The target is a DUF7668 domain-containing protein from Eubacteriales.

Target sequence: MELKDTIKQEIINIYKLFVFKGYETLKRRYLSDDKQIEDFIRALHEYWEFWEEEGTVTMPSIDEFNSIEIIEIDTPKSALREFNVTFDFWINGKKSNLTLECYIEYYNQEDMRVYLYDLHAM

Starting minibinder sequence: NSPEAEYYAKSLKDLAGMSRDELEVLKEEVKVEGRATYAAIEALGGTNPVLIDRWIELYAEFLAIRALLA

Here is the predicted structure of the unmutated complex.
Amino acid sequence: MELKDTIKQEIINIYKLFVFKGYETLKRRYLSDDKQIEDFIRALHEYWEFWEEEGTVTMPSIDEFNSIEIIEIDTPKSALREFNVTFDFWINGKKSNLTLECYIEYYNQEDMRVYLYDLHAM
Amino acid sequence: NSPEAEYYAKSLKDLAGMSRDELEVLKEEVKVEGRATYAAIEALGGTNPVLIDRWIELYAEFLAIRALLA
């Protein structure tokens, strides 16, 4: 089991939760106490207003998840390994420049923690 | 500080004295120019740094206007 494959699968799971509006699950599983799911929902609505689109986060083709970018942090703060991971949202069937950013703390094979960090346009 | 944050703070300061009607007009203008700037970025292959910076500036201005109208 490759670590990067496990990370990729977690990002796909998070993305699907946005597609199916599983915000309570996102809050419970992936959101640190200092963040609020409403900020992520607001970022979506800001983007939709900007483009004047009635917006829906949609599933891309499965191959598009190959573009998930995983960058390992050189100097971890608390975990053994830490990663910044990004993936662009697909809105109304089109790739957007609205980027999901997640932060990952890897402690061992049985303890990896994935956090929603930001949703930003660029 | 990120370029986005710097542009946002500048926009909040520069636009603070505008009326709600003026802000609504400016918001529409910023959206039109922002969408055009993004289309130009795509037309030139997605990597033009001057256009990318302009787009970041316009999106930050849009967010600042939304905050002032809230």
């Amino acid at each position: 089991m490759e670590l990067k494959d496990t990370i990729k699968q977690e990002i796909i799971n998070i993305y699907k939760l946005f597609v199916f509006k599983g915000y309570e699950t996102l809050k419970r599983r992936y959101l640190s106490d200092d963040k609020q799911i409403e900020d992520f929902i607001r970022a979506l609505h800001e983007y939709w207003e900007f483009w004047e689109e009635e917006g829906t986060v949609t599933m891309p083709s499965i191959d598009e998840f190959n573009s998930i970018e995983i960058i390992e942090i050189d100097t971890p703060k608390s975990a053994l390994r830490e990663f910044n991971v990004t993936f662009d949202f697909w809105i109304n069937g089109k790739k957007s420049n609205l980027t999901l950013e997640c932060y990952i703390e890897y402690y061992n094979q049985e303890d990896m923690r994935v956090y929603l960090y930001d949703l930003h346009a660029m | 500080n990120s370029p986005e944050a710097e542009y946002y703070a500048k926009s909040l300061k520069d636009l603070a004295g505008m009326s709600r009607d003026e802000l609504e007009v400016l918001k529409e203008e910023v959206k039109v120019e922002g969408r055009a700037t993004y289309a130009a970025i795509e037309a030139l292959g997605g990597t033009n740094p001057v256009l990318i910076d302009r787009w970041i500036e316009l999106y930050a201005e849009f967010l600042a206007i939304r905050a002032l109208l809230a």

All the structures and binding outcomes here come from computation, not from measurement.

If we introduce E28A+R35Y+F62Y into the starting design, we see far looser predicted binding. Originally, the binder's Arg35 forms a salt bridge with the target's Glu52 and a hydrogen bond to the backbone of target Phe50, while binder Phe62 lies against target Glu49 and Phe50. The variant cannot be placed on the target reliably. Removing binder Glu28 should ease repulsion from target Glu52, but losing the arginine's charge or adding a hydroxyl at position 62 may cost much more.

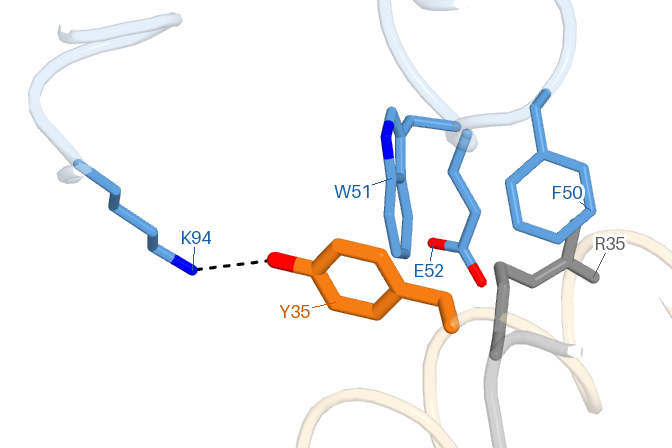
R35Y, with the old side chain in gray, the new one in orange, and target residues Phe50, Trp51, Glu52 and Lys94 in blue. Here and below, any dashes link polar atoms that lie close in one sampled model; some don't hold up in repeat predictions, and the text doesn't count them.

The computed result for K27R+E28Y+W55V is much weaker binding than the start. On the binder's second helix, Lys27 pairs with target Glu49, and on its third, Trp55 rests against target Asn97 and Met122. Arginine keeps the charge, but valine fills little of the space a tryptophan leaves. That is a plausible cause, although there is no dependable model of the new complex to check.

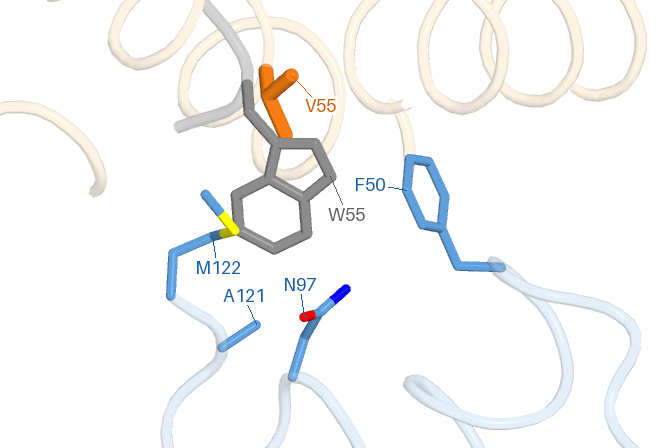
W55V beside target residues Phe50, Asn97, Ala121 and Met122.

Looking at E4Q+Y59F+F62I, the predicted verdict on binding is strongly unfavorable. In the starting design, binder Glu4 only grazes target Ala121, whereas Tyr59 and Phe62 on the third helix both press against target Phe50. The substitutions take a hydroxyl from one and the ring from the other, which may weaken the fit around Phe50. No clear binding mode emerges, and the start remains the running best.

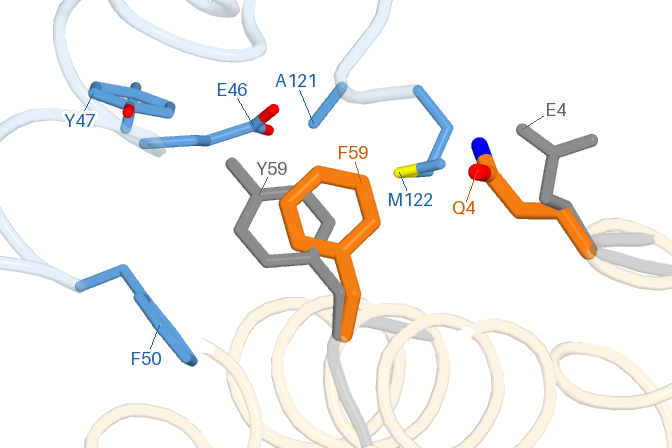
Y59F and E4Q, laid onto the earlier design's pose, with target residues Tyr47, Phe50 and Ala121.

Against the running best, E4G+Y7F+W55F likely wins on binding. The binder's new Phe55 keeps the tryptophan's contacts with target Asn97 and Met122 and also reaches target Phe50, suggesting that the smaller ring settles better into this patch. Neither Gly4 in the binder's opening loop nor Phe7 in its first helix touches the target consistently, though either could contribute indirectly. All three substitutions are carried forward.

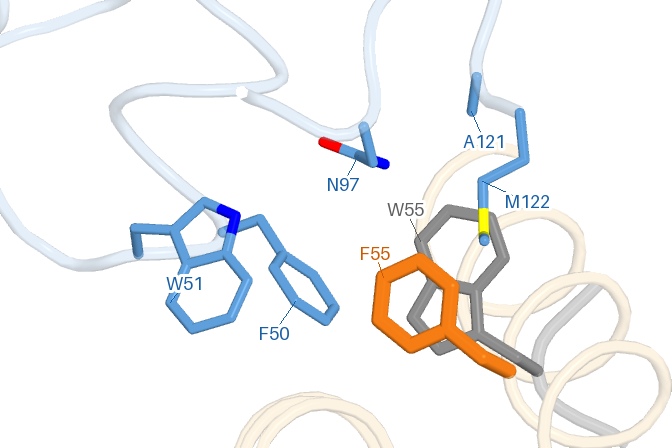
W55F among target residues Phe50, Trp51, Asn97, Ala121 and Met122.

The K27Y+G34S+I56L variant comes out as a severely impaired binder in the prediction, with no trustworthy placement on the target. Tyrosine cannot reproduce the salt bridge from binder Lys27 to target Glu49. Binder Gly34 just brushes target Phe50, so serine may crowd it, and replacing binder Ile56 reshapes a contact with target Met122. Any of these could contribute.

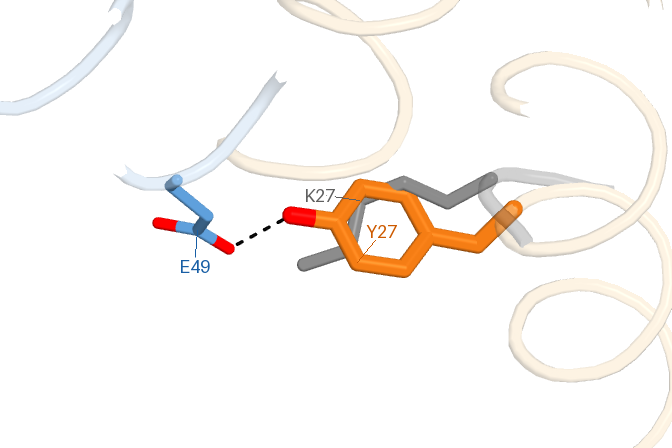
K27Y next to the target's Glu49.

With R35H+Y38V+R66Y introduced, we can expect looser binding. Much of the packing survives: binder His35 still meets target Phe50 and Trp51 and keeps the backbone hydrogen bond, Val38 still touches target Trp51, and Tyr66 lies along target Glu46 and Glu49. What disappears is the arginines' salt bridges, from position 35 to target Glu52 and from position 66 to target Glu46 and Glu49. Binder Lys31 also loses its hydrogen bond to the target backbone. Packing alone seems a poor replacement for charge on this acidic surface.

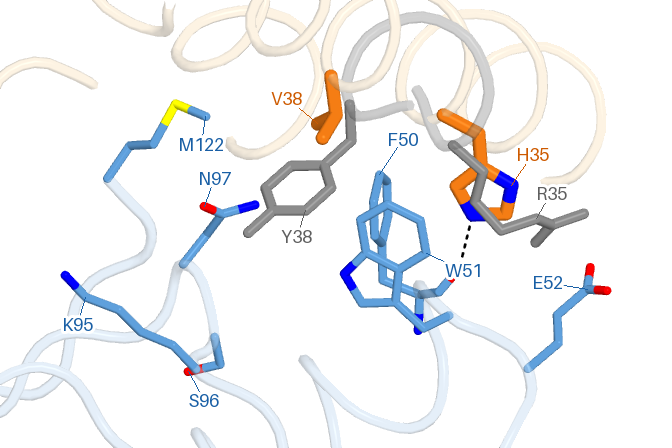
R35H and Y38V with target residues including Phe50, Trp51, Glu52 and Asn97.

For Y59M+L63M, the computation gives much weaker binding to the target. In the running best, binder Tyr59 sits against target Phe50 and Ala121 and hydrogen bonds to the backbone of target Tyr47, while binder Leu63 touches target Glu46. The variant's position is uncertain, but a flexible methionine at 59 offers neither the flat ring nor the hydroxyl, and both may matter.

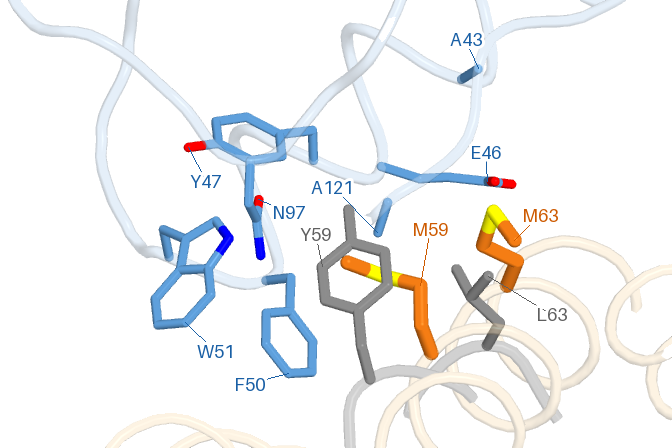
Y59M and L63M near target residues Glu46, Tyr47, Phe50 and Ala121.

Turning to G34H+I52L+F62W, the modelled effect on binding is highly unfavorable. Beforehand, binder Phe62 fits against target Glu46, Glu49 and Phe50, Gly34 skims the same target phenylalanine, and Ile52 lightly touches target Met122. Histidine and tryptophan add bulk near Phe50 from two different helices. Crowding is a reasonable guess, though the new complex is too uncertain to confirm it.

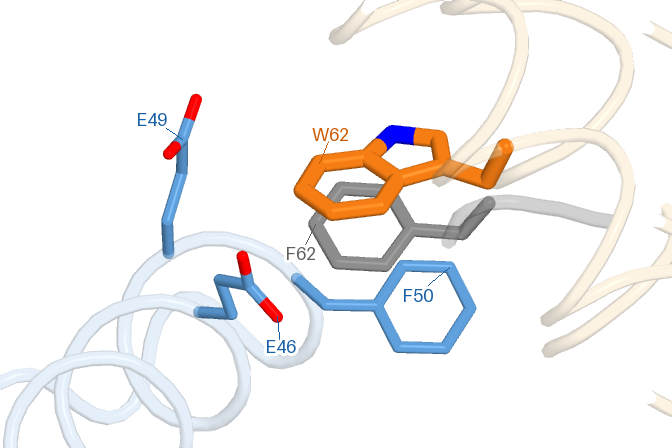
F62W alongside target residues Glu46, Glu49 and Phe50.

Compared with the running best, S11F+V32A+I56Q is predicted to come out ahead on binding. Where binder Ile56 simply leaned on target Met122, Gln56 makes a hydrogen bond to that residue's backbone. An amide may suit this spot at the very end of the target sequence, where backbone groups are within reach. Binder positions 11 and 32 make no lasting target contact before or after, and their share of the gain is unknown. This variant becomes the running best.

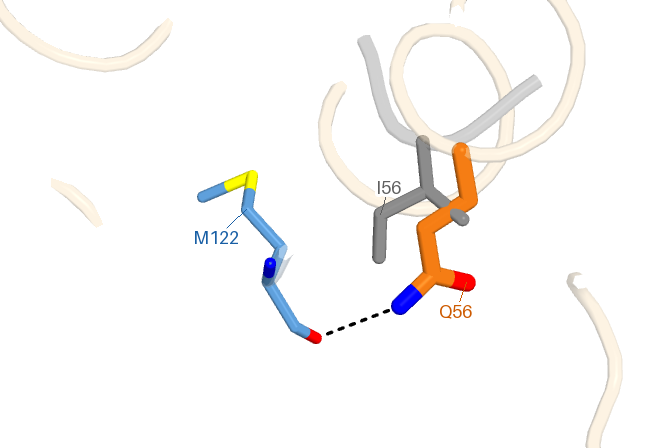
I56Q beside the target's Met122.

For the Y38L+F55K variant, the predicted verdict is a far poorer binder. The binder's Tyr38 and Phe55 together cover target Phe50, Trp51, Asn97 and Met122. The variant removes both rings and puts a charge beside this largely nonpolar patch, which could explain why it finds no convincing pose.

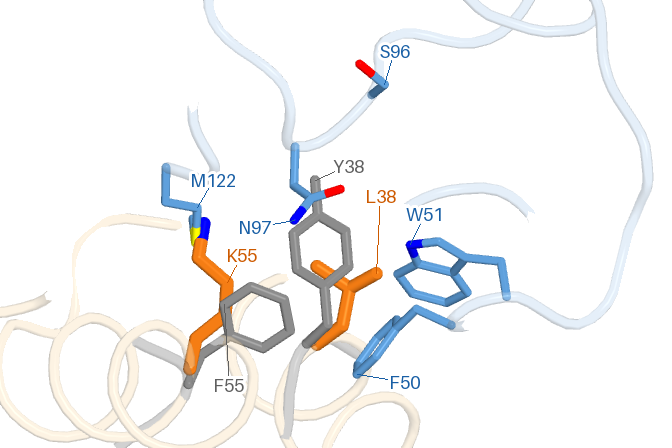
F55K and Y38L, laid onto the earlier design's pose, with target residues Phe50, Trp51, Asn97 and Met122.

If we make S2P+L63V, we see tighter binding in the prediction. Binder Val63 touches target Glu46 just as leucine did, and binder Tyr59 regains its hydrogen bond to the backbone of target Tyr47, which was absent from the running best. Perhaps the shorter side chain lets the third helix seat better. Pro2 has no steady contact with the target but might stiffen the binder's opening loop, so the credit cannot be divided. Both substitutions are kept.

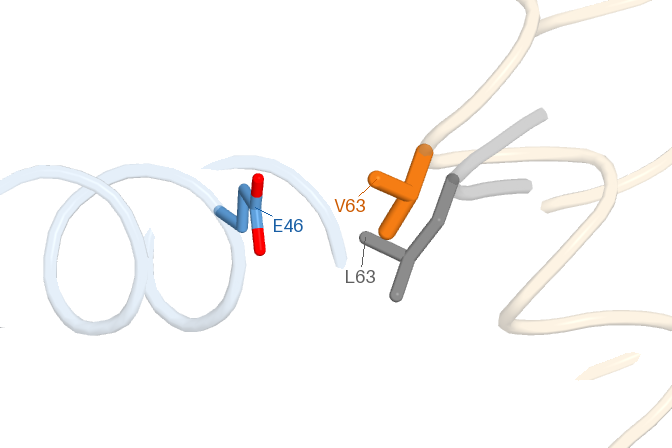
L63V next to the target's Glu46.

Computed binding for Y38R+F62Y+R66E is far weaker, and the complex has no well-defined arrangement. Binder Arg66 had been paired with target Glu49 and lying against target Glu46, so a glutamate there would face two like charges. The variant also trades the binder's Tyr38 ring, which contacts target Trp51, Asn97 and Met122, for a charged chain, and adds a hydroxyl to binder Phe62. Repulsion is probably only part of the story.

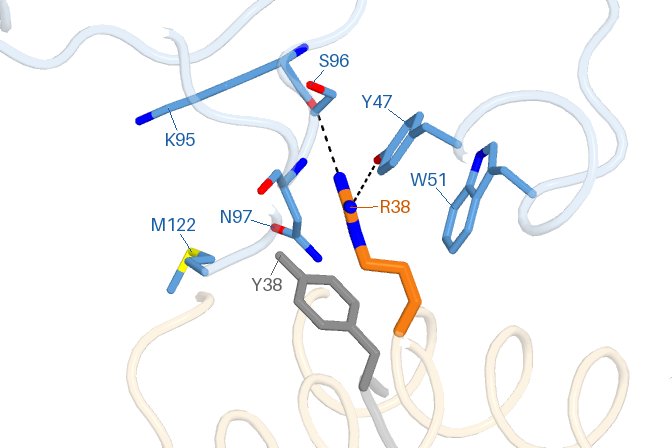
Y38R with target residues including Tyr47, Trp51, Asn97 and Met122.

For E28D+K31F+Y59E, the binding prediction is sharply unfavorable. Binder Lys31 normally bridges to target Glu52, hydrogen bonds to the backbone of target Glu49 and rests on target Phe50. Phenylalanine could supply only the packing. Glutamate at binder position 59 swaps a ring for a negative charge near an acidic helix, and Asp28 retains the charge that sits close to target Glu52. The new contacts cannot be modelled with confidence.

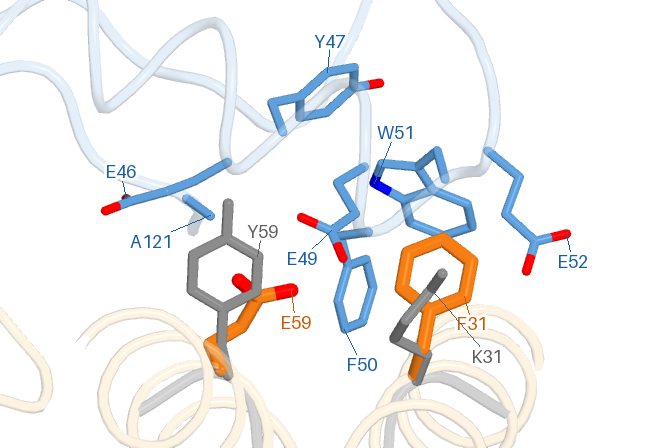
K31F and Y59E, laid onto the earlier design's pose, with target residues Tyr47, Glu49, Phe50 and Glu52.

Against the running best, F55Y+Y59H+R66L likely loses on binding by a wide margin. Binder Tyr55 gains a hydrogen bond to target Asn97. However, His59 keeps only the packing of the old tyrosine, without its bond to target Tyr47, and Leu66 cannot form the salt bridge to target Glu49. Binder Lys31 also lets go of the target backbone, and Phe62 of target Glu46. The new hydrogen bond apparently does not make up for these losses.

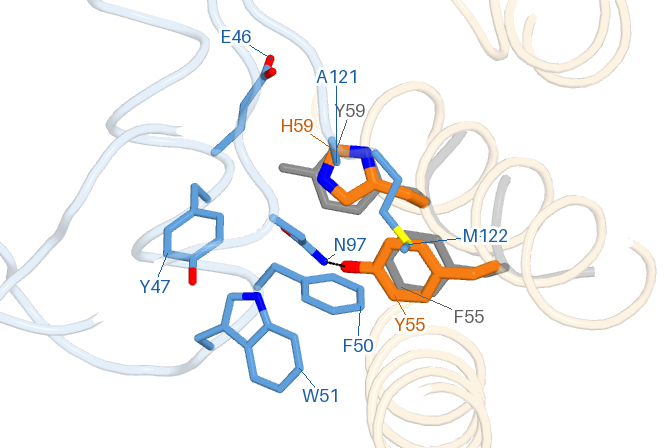
F55Y and Y59H among target residues Tyr47, Phe50, Asn97, Ala121 and Met122.

The E28A+K31L+R66L variant is modelled as an impaired binder. Both leucines keep the packing of the residues they replace, Leu31 against target Phe50 and Glu52, and Leu66 against target Glu46 and Glu49. The salt bridges from both positions are gone, as is the lysine's backbone hydrogen bond. Binder Ala28 removes the like charge near target Glu52, but any relief seems too small to compensate.

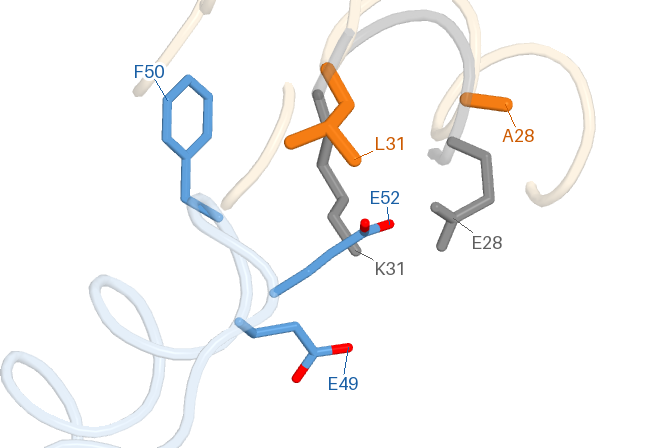
K31L and E28A near target residues Glu49, Phe50 and Glu52.

Introducing F55H+Y59F+V63I gives far looser predicted binding, with no settled pose. Histidine puts a more polar ring where binder Phe55 meets target Phe50 and Met122. Phenylalanine at 59 lacks the hydroxyl for bonding to the backbone of target Tyr47, and isoleucine at 63 adds bulk beside target Glu46. Each looks conservative, yet together they may disturb the fit along much of the third helix.

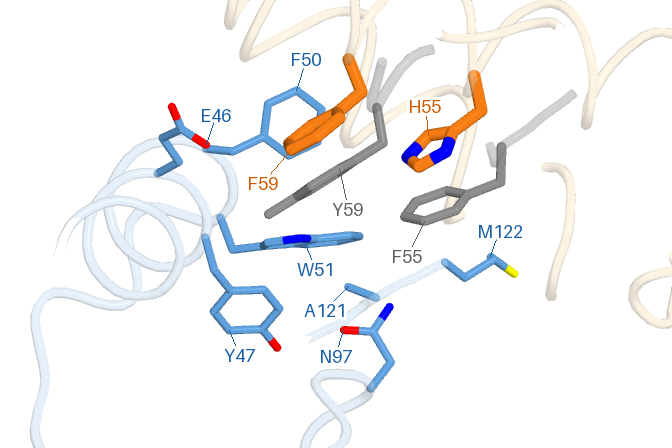
F55H and Y59F with target residues Tyr47, Phe50, Asn97, Ala121 and Met122.

The calculation for R35M+R66Q returns much weaker binding to the target. Binder Met35 still lies against target Phe50 and Trp51 but has neither the arginine's backbone hydrogen bond nor its salt bridge to target Glu52. Binder Gln66 makes a hydrogen bond to target Glu49 in place of a salt bridge. The binder's unchanged Lys27 and Lys31 lose their polar links to Glu49 too, which suggests that these charged contacts support one another.

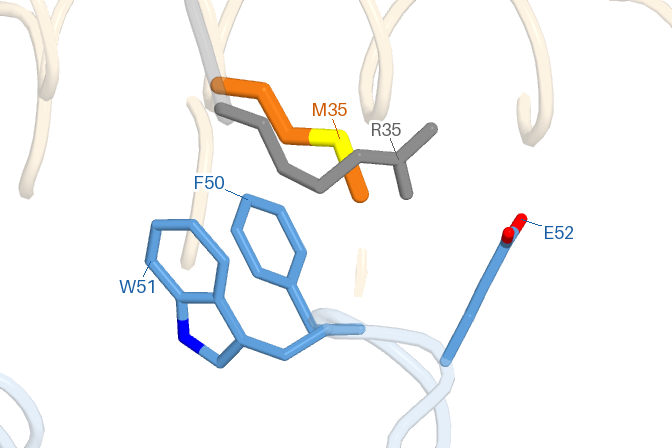
R35M beside target residues Phe50, Trp51 and Glu52.

Looking at K31P+V63I, the computed binding verdict is unfavorable. Binder Pro31 still touches target Phe50 but gives up the salt bridge to target Glu52 and the hydrogen bond to target Glu49, and proline may also strain the second helix. Elsewhere, binder Arg35 stops packing against target Phe50, while Phe55 picks up target Trp51. Binder Ile63 contacts target Glu46 as valine did, so the contacts say little about its role.

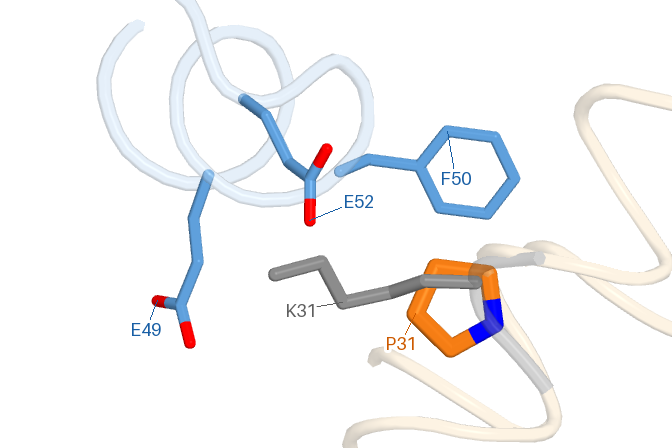
K31P with target residues Glu49, Phe50 and Glu52.

Set against the running best, K27P+I41V+F55L is expected to fall far behind on binding. Proline removes the charge that binder Lys27 offers target Glu49 and may distort the helix. Binder Ile41 and Phe55 both contact target Met122, and their smaller replacements probably cover it less well. The variant yields no reliable complex, so these remain inferences.

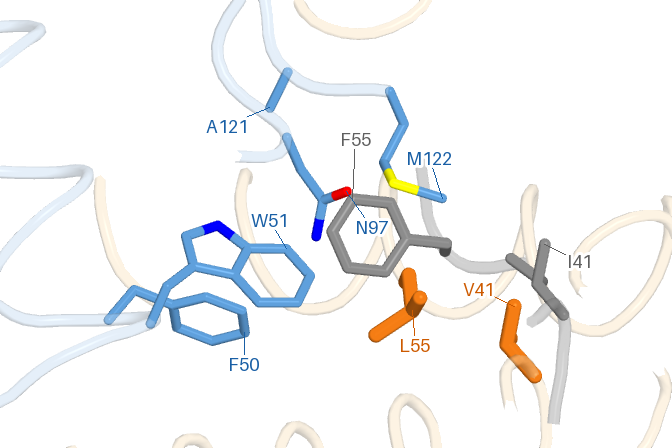
F55L and I41V near target residues Phe50, Trp51, Asn97, Ala121 and Met122.

The best design overall carries S2P+E4G+Y7F+S11F+V32A+W55F+I56Q+L63V. It is predicted to bind far better than the start, and its interface is modelled with confidence.

Final sequence: NPPGAEFYAKFLKDLAGMSRDELEVLKEEVKAEGRATYAAIEALGGTNPVLIDRFQELYAEFVAIRALLA

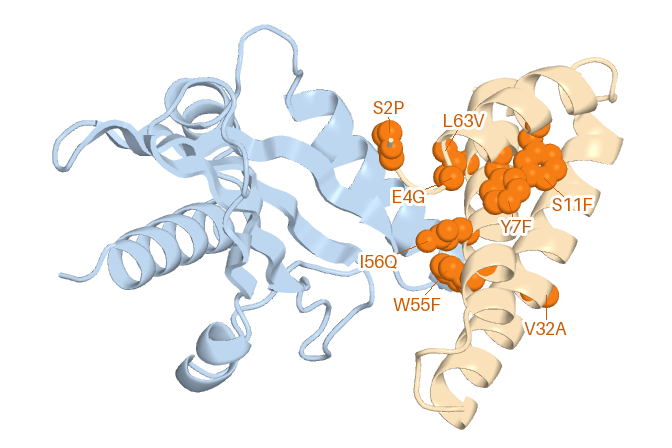
The whole final complex, with the target in pale blue, the binder in pale orange and the side chains that differ from the start as orange spheres.

The predictions favor a binder that surrounds the target's Phe50 with well-fitted side chains and meets the neighboring glutamates with positive charge. On the binder, Lys27 and Arg66 pair with target Glu49, while Lys31 and Arg35 pair with target Glu52 and hydrogen bond to the target backbone. Variants that keep the packing at positions 31, 35 or 66 but drop the charge consistently fare worse. Binder Glu28 remains near a like charge, and whether replacing it alone would help is untested.

The predictions also favor particular rings on the binder: Tyr38 against target Trp51, Phe55 between target Phe50 and Met122, Tyr59 against target Phe50 and Ala121 with a hydrogen bond to target Tyr47, and Phe62 along the acidic helix. Around them, the best design has Ile41 and Ile52 beside target Met122, a compact Val63 beside target Glu46, and a polar Gln56, although that glutamine's hydrogen bond does not appear in the final interface.

Because substitutions always come in groups here, these preferences are patterns, and no single position's effect is isolated. They argue against neutralizing or reversing the positive charges, adding bulk at binder positions 34 and 62, putting proline in the second helix, replacing Tyr38, Tyr59 or Phe62, and making position 55 polar or nonaromatic.